# A nanobody against Ferrovibrio hemerythrin

The site on hemerythrin from Ferrovibrio sp. poses a mixed chemical problem. A largely nonpolar helical face (G23, I24, A27, L28, G31, V34) ends at a charged R35 and adjoins a loop (F19 to A21) and a strand bearing E13 and D16. A binder must cover greasy surface without leaving polar groups unpartnered.

Target sequence: MNSMTMCRCATLETIDVRFLAQGIRNALILGNTVRLMPGQAFLFVSDRDPKPFFYQLKNGFPGIFRWDYLGQGPDIWQICITRIAT

Starting nanobody: QVQLQESGGGVVGPGGSLRLACAFSGRTSSVLAVAWFRQTPGEERDFVAAILWSTGITSYGDFVEGRFTITRDNAKNTVNLQMNFLKPEDTADYYCAAGARRGRGSTEDYWGQGTQVTVSS

A model of the two together, with the target as the first chain:
């Protein structure tokens, strides 16, 4: 467990989107992100860097979510999205 | 395994409306999201709309521009796509797809056979 992980992502259900069509994976990631309560997080696994989605969250919800790369490829990308407690 | 069947395609004039339906069966408790895609011959498949099965949260492709609405009926295991203000460029085969759990931690998508929508004057 790296010390930068604030949400205890290892205890959360992982959503593996590697075998889903892009539109379906985007919908699952967005839907699970927007339903997070403050302090909650979820973890997803992708076969590519989901950087466009990171910018979508940063631009659309500035300051609301924290994005942590727990695995940075090249084949397996593991990301924890946390809703910042307010 | 999830099986999907589309219906409701047809021919309509510009500005018209159609309502597509997608019924799914099999391991329906494994379904996480249902989506519509469209494809014309020789082109890549375009994302149209998706709905998360348990929450009803929706998302749309940019070209939809508020003209289409995706809805679900959990009791009937169906998803509908209401398509309004149709344009000739909406002419395509429309496919229903489901993202579903296969087992612990893994997911897979399943596809219907498609239904043709033709918008012509």
């Amino acid at each position: 467990m790296n010390s930068m992980t604030m949400c205890r992502c290892a205890t959360l259900e992982t959503i593996d989107v590697r075998f889903l069509a892009q539109g379906i994976r985007n919908a699952l990631i967005l839907g699970n992100t927007v339903r997070l309560m403050p302090g909650q997080a979820f973890l997803f696994v992708s076969d590519r860097d989901p950087k466009p989605f990171f910018y979508q969250l940063k631009n659309g919800f500035p300051g609301i979510f924290r994005w942590d790369y727990l695995g940075q490829g090249p084949d397996i990308w593991q990301i924890c999205i946390t809703r910042i407690a307010t | 395994q999830v099986q999907l069947q589309e219906s409701g395609g047809g021919v309509v004039g510009p500005g018209g409306s159609l309502r597509l339906a997608c019924a799914f069966s099999g391991r329906t408790s494994s379904v996480l999201a249902v989506a519509w895609f469209r494809q014309t011959p020789g082109e890549e498949r375009d994302f149209v709309a998706a709905i998360l099965w348990s929450t009803g949260i929706t998302s749309y492709g940019d070209f939809v521009e508020g003209r289409f609405t995706i809805t679900r009926d959990n009791a009937k295991n169906t998803v509908n796509l209401q398509m309004n203000f149709l344009k000739p460029e909406d002419t395509a085969d429309y496919y229903c797809a489901a993202g579903a759990r296969r087992g612990r931690g893994s997911t897979e998508d399943y596809w219907g056979q498609g239904t043709q929508v033709t918008v012509s004057s």

All structures and effects of edits are computed, not measured. Numbering runs sequentially along each chain, and residues belong to the binder unless assigned to the target. Each round modifies the parent sequence, the best design up to that point.

## Around the target helix

Round 1. For the binder in complex with the target, T55→I/I57→V is predicted to be an affinity-neutral change. In CDR2, I55 rests against target R35, which threonine only grazes, while the shorter V57 keeps target V34 but loses G31. Gain and loss may cancel, and the parent sequence stays.

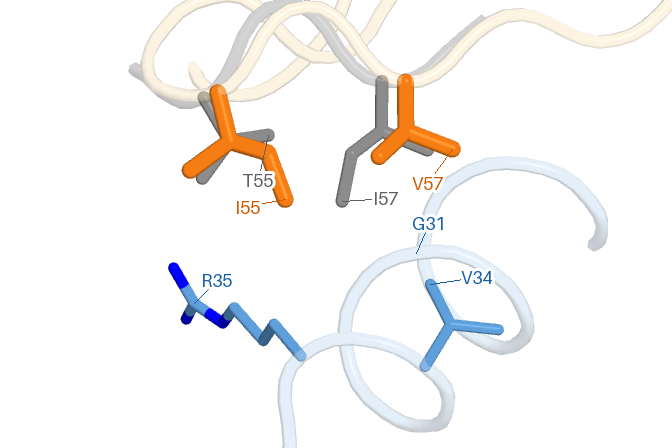
T55→I/I57→V beside target G31, V34 and R35, with old side chains gray, new ones orange and target residues blue. These views use one predicted model apiece and draw its polar contacts as dashes; the text goes by what most predictions agree on, which may be fewer bonds.

Round 2. The predicted binding outlook for L32→Y is strongly negative. L32 in CDR1 lies against target L28, a pairing of two aliphatic side chains. With tyrosine the complex has no reliable placement, perhaps because a rigid, polar-tipped ring fits poorly here. Leucine is kept.

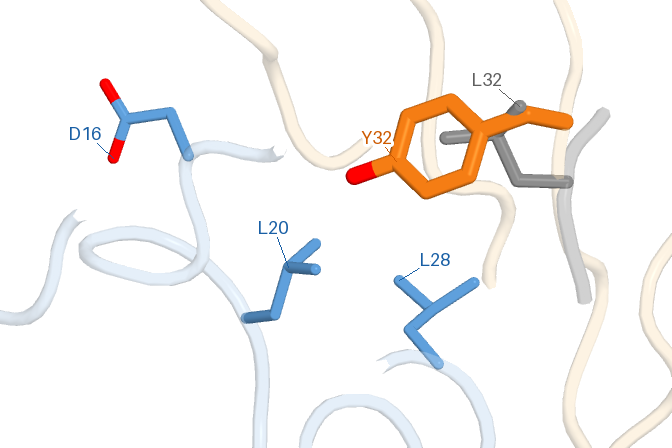
L32→Y with target D16, L20 and L28.

Round 3. Basically, L32→H/S106→A pushes predicted binding far downward. Histidine puts a polar ring where leucine meets target L28, and alanine removes a CDR3 hydroxyl at the fringe of target D16. The binding geometry becomes uncertain, and both edits are dropped. Round 2 casts suspicion on position 32, but the effects are not separated.

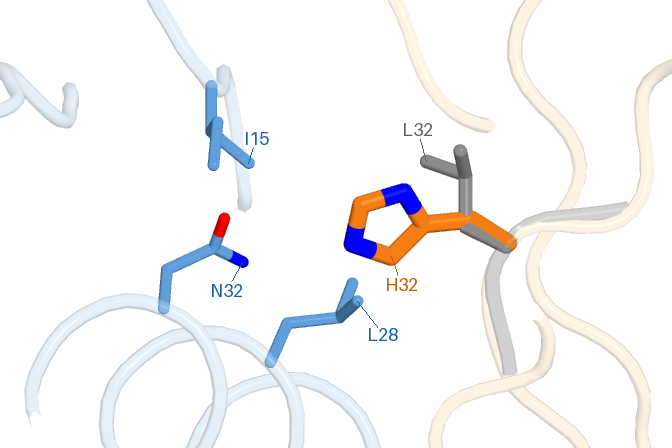
L32→H, overlaid on the parent pose, with target I15, L28 and N32.

Round 4. Once A97→Q is in the sequence, affinity is expected to be much lower. A97, at the base of CDR3, only skims target I24, and the glutamine variant finds no dependable pose. There may be little room for a long polar side chain beside this nonpolar residue. Alanine remains.

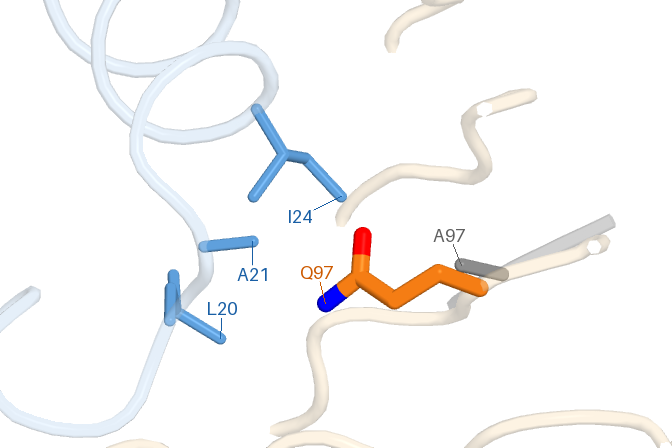
A97→Q with target L20, A21 and I24.

## CDR3 at the target's L20–A21 loop

Round 5. In the D109→W variant, the modelled association with the target is far weaker than in the parent sequence. D109 leans on target L20 and hydrogen-bonds to the backbone of target A21. Tryptophan cannot be docked with confidence, plausibly because it replaces a compact hydrogen-bond acceptor with a bulky ring. The edit is discarded.

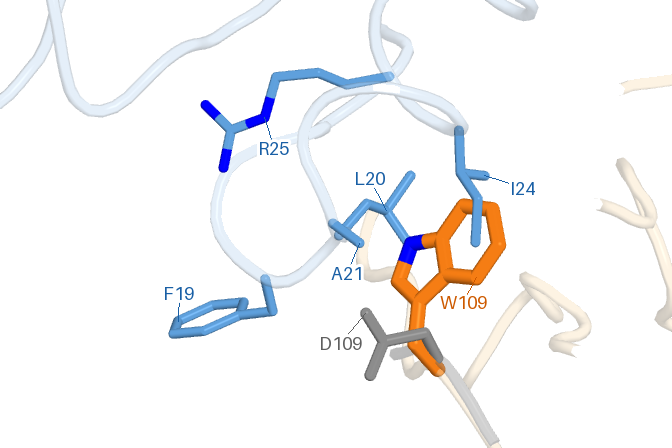
D109→W, overlaid on the parent pose, near target F19, L20, A21 and I24.

Round 6. Predicted binding, given G99→E, drops steeply. G99 makes only glancing contact with target L20 and I24, and glutamate leaves the complex poorly defined. Any side chain might crowd this spot or restrict the CDR3 backbone, and burying a charge would add to the cost. Glycine stays.

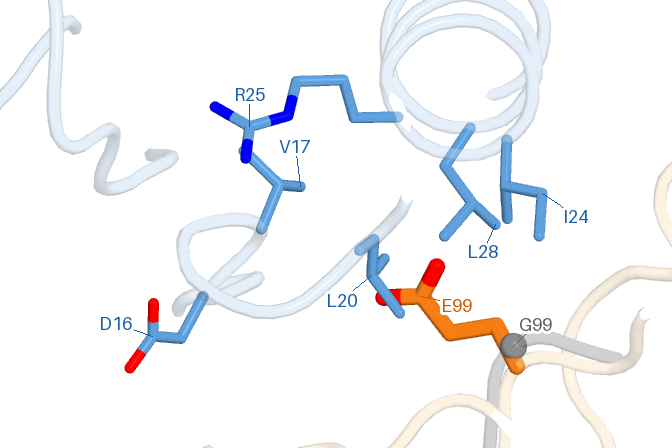
G99→E, overlaid on the parent pose, near target L20, I24 and L28.

Round 7. G99→D/G105→R is predicted to be a strongly affinity-reducing change. Two CDR3 glycines gain charges, the first beside target L20 and I24, the second near target D16. Although arginine could in principle pair with that aspartate, no trustworthy arrangement emerges. Position 99 could account for this, so arginine cannot be judged separately. Neither edit is retained.

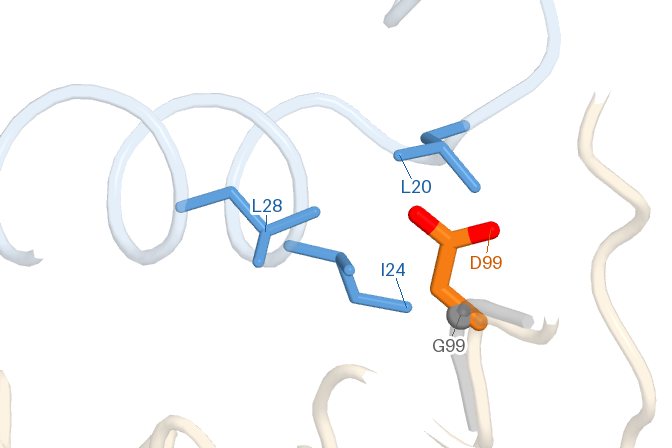
G99→D, overlaid on the parent pose, with target L20, I24 and L28.

Round 8. For T55→S/D109→E, the computed outlook is very unfavorable, and the pair is set aside. Serine trims a marginal contact with target R35, while glutamate keeps the charge of D109 but extends it by a methylene. The pose is unresolved. The hydrogen bond to target A21 may require aspartate's exact reach, though the edit is not isolated.

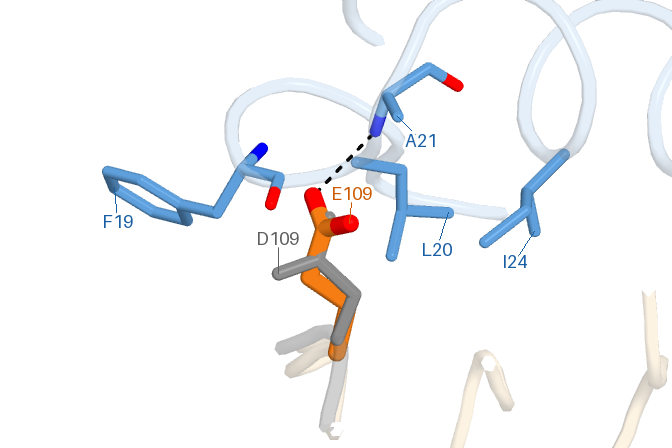
D109→E with target F19, L20, A21 and I24.

Round 9. G99→Y sends predicted binding sharply downward. An uncharged ring might suit target L20 and I24, which glycine merely brushes, yet this variant also lacks a credible pose. Charge alone therefore seems not to explain position 99; limited space or a need for glycine's flexibility fits all the substitutions. The parent sequence stands.

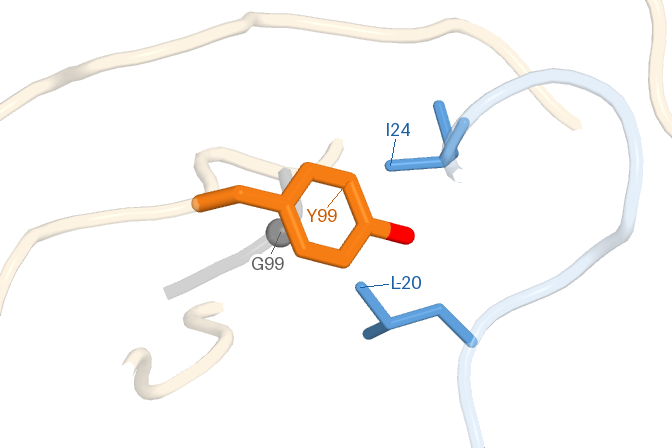
G99→Y with target L20 and I24.

## The helix face and neighboring strand

Round 10. With L32→N in place, expected affinity is much lower. Asparagine is close to leucine in size but presents an amide to target L28, and the docking becomes unreliable. Together with the tyrosine and histidine variants, this suggests a preference for a nonpolar, aliphatic side chain. L32 is retained.

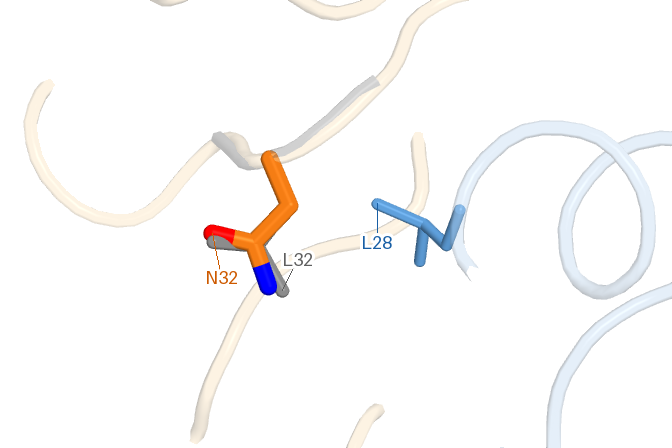
L32→N, overlaid on the parent pose, with target L28.

Round 11. In the T55→S/T107→F variant, the predicted interaction is weaker than in the parent sequence. F107 keeps target L20 and reaches I15 and L28, but the hydrogen bond from T107 to the target D16 backbone disappears. S55 has no persistent partner, and I57 loses target G31. The added hydrophobic contact apparently does not repay these losses, and neither edit is kept.

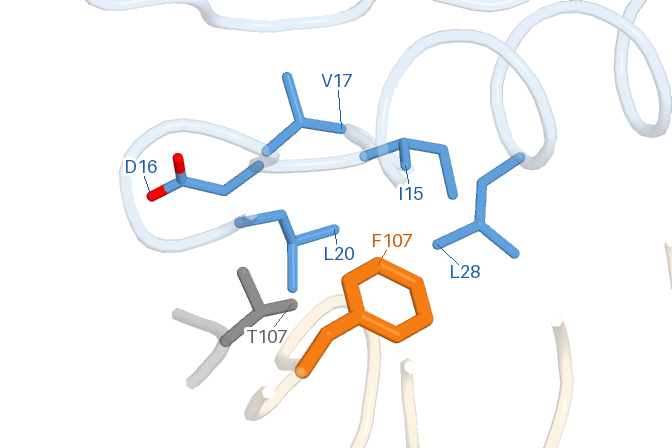
T107→F with target I15, D16, L20 and L28.

Round 12. Given G105→F, predicted binding rises. Glycine at this CDR3 position scarcely meets target D16, whereas F105 lies against target T14 and forms a backbone-to-backbone hydrogen bond with D16. The ring probably covers the strand's surface while settling the main chain where it can pair. This variant becomes the parent sequence.

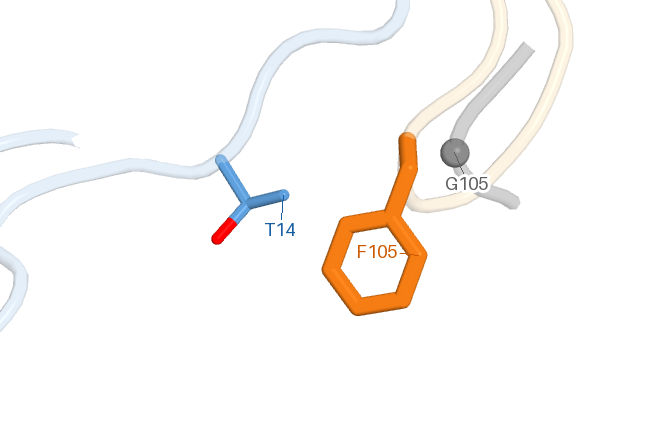
G105→F with target T14.

Round 13. T55→Y/T107→A is predicted to be an affinity-enhancing change. Y55 both lies along target R35 and hydrogen-bonds to it, where threonine makes only faint contact, and I57 now reaches R35 too. A107 still meets target L20 and bonds to target D16 backbone to backbone, so the threonine hydroxyl appears dispensable. Both edits are carried forward, with their separate contributions unknown.

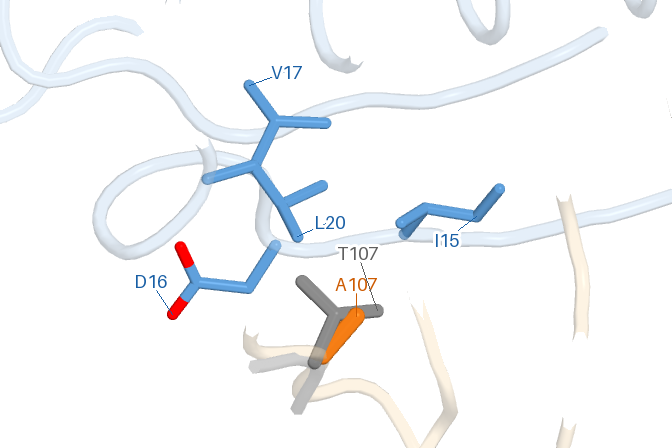
T107→A with target I15, D16, V17 and L20.

## Target R35 and the CDR3 contacts

Round 14. The modelled outlook for Y55→L is strongly negative. Leucine touches target G31 and R35 but cannot hydrogen-bond to the arginine, and I57 loses contact with both target residues. Tyrosine seems to supply a polar partner while also supporting its neighbor's fit, and it stays.

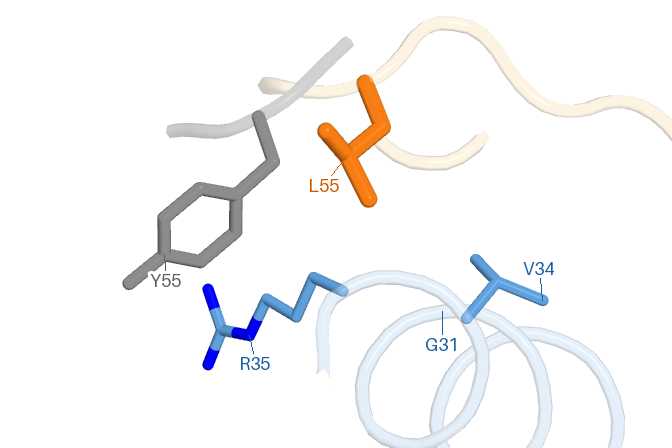
Y55→L with target G31, V34 and R35.

Round 15. E108→A/D109→I drives predicted binding far downward. E108 is peripheral to target F19 and L20, whereas D109 hydrogen-bonds to the target A21 backbone, which an isoleucine side chain cannot do. No convincing complex results. Loss of that bond is a plausible cause, although two charges vanish together. Both edits are dropped.

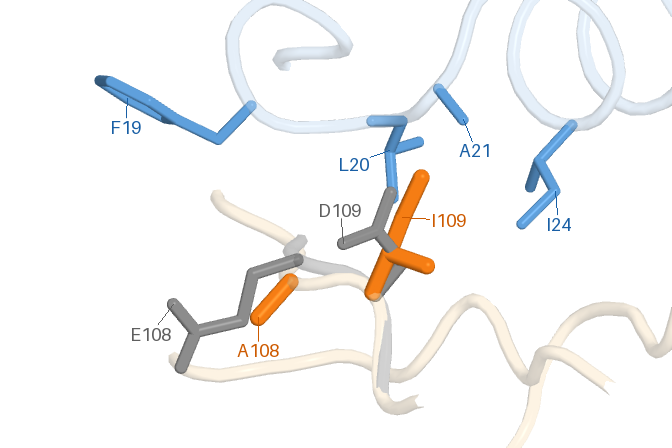
E108→A/D109→I, overlaid on the parent pose, with target F19, L20, A21 and I24.

Round 16. Once Y55→M is introduced, computed affinity is much lower. Like leucine, methionine meets target G31 and R35 without the hydrogen bond, and I57 now loses target G31, V34 and R35. A flexible nonpolar chain appears no substitute for the phenol, so Y55 is kept.

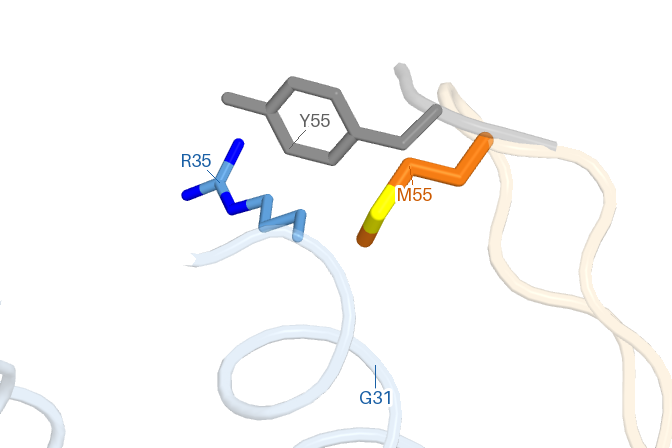
Y55→M with target G31 and R35.

Round 17. In the F105→Y variant, predicted binding is about as strong as in the parent sequence. Tyrosine preserves the contact with target T14 and the backbone bond to D16. It also reaches target M4, and L32 gains target I15, but these additions bring no clear benefit. The shared ring probably matters most, and F105 stays.

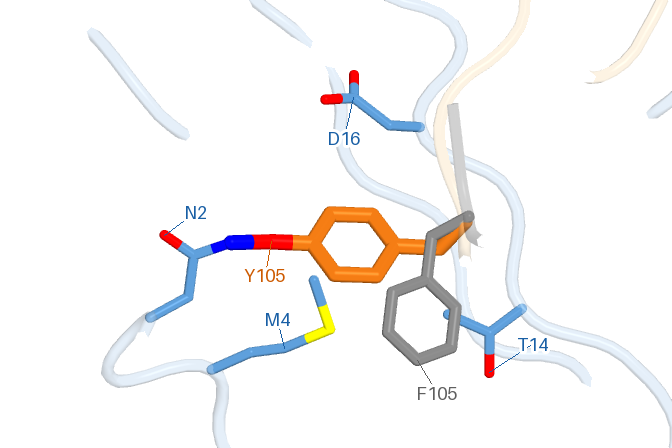
F105→Y with target N2, M4, T14 and D16.

Round 18. With A107→F/D109→V, modelled binding falls sharply. Both original residues touch target L20, and they hydrogen-bond to the backbone of target D16 and A21, respectively. Their hydrophobic replacements yield no well-defined pose and are not adopted. Either could contribute, since both positions have been altered in other variants that fared poorly.

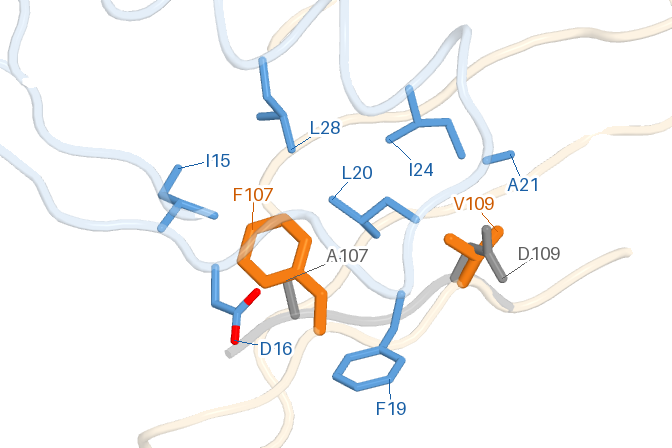
A107→F/D109→V, overlaid on the parent pose, near target D16, L20, A21 and I24.

## The interface as a whole

The best design comes from round 13 and carries T55→Y/G105→F/T107→A. It is predicted to bind far better than the starting nanobody, with a confidently modelled interface.

Final sequence: QVQLQESGGGVVGPGGSLRLACAFSGRTSSVLAVAWFRQTPGEERDFVAAILWSYGITSYGDFVEGRFTITRDNAKNTVNLQMNFLKPEDTADYYCAAGARRGRFSAEDYWGQGTQVTVSS

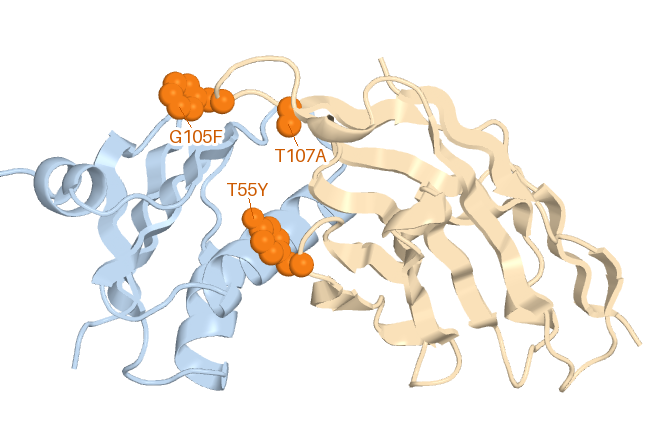
The final complex, with the target pale blue, the binder pale orange and side chains that differ from the start as orange spheres.

The predictions favor a nonpolar center with precisely placed polar contacts around it. L32, A33, A35, F37, F47, L52, I57 and W111 cover the target from A21 along the helix, although most of these are never varied. Position 32 prefers leucine to the polar and aromatic alternatives tried. At the helix end, target R35 is best served by Y55, which offers both a ring and a hydrogen bond.

Along the target strand, the models favor an aromatic residue at 105 against T14 and a small one at 107, both bonding to the D16 backbone. The unedited R101 adds a salt bridge to target E13 and a hydrogen bond to the T14 backbone. At the target loop, aspartate at 109 is favored for its bond to A21, as every variant replacing it is predicted to bind far worse. The changes to avoid are enlarging A97 or G99 near target I24 and trading the hydrogen bonds at 55, 107 or 109 for hydrophobic contact alone.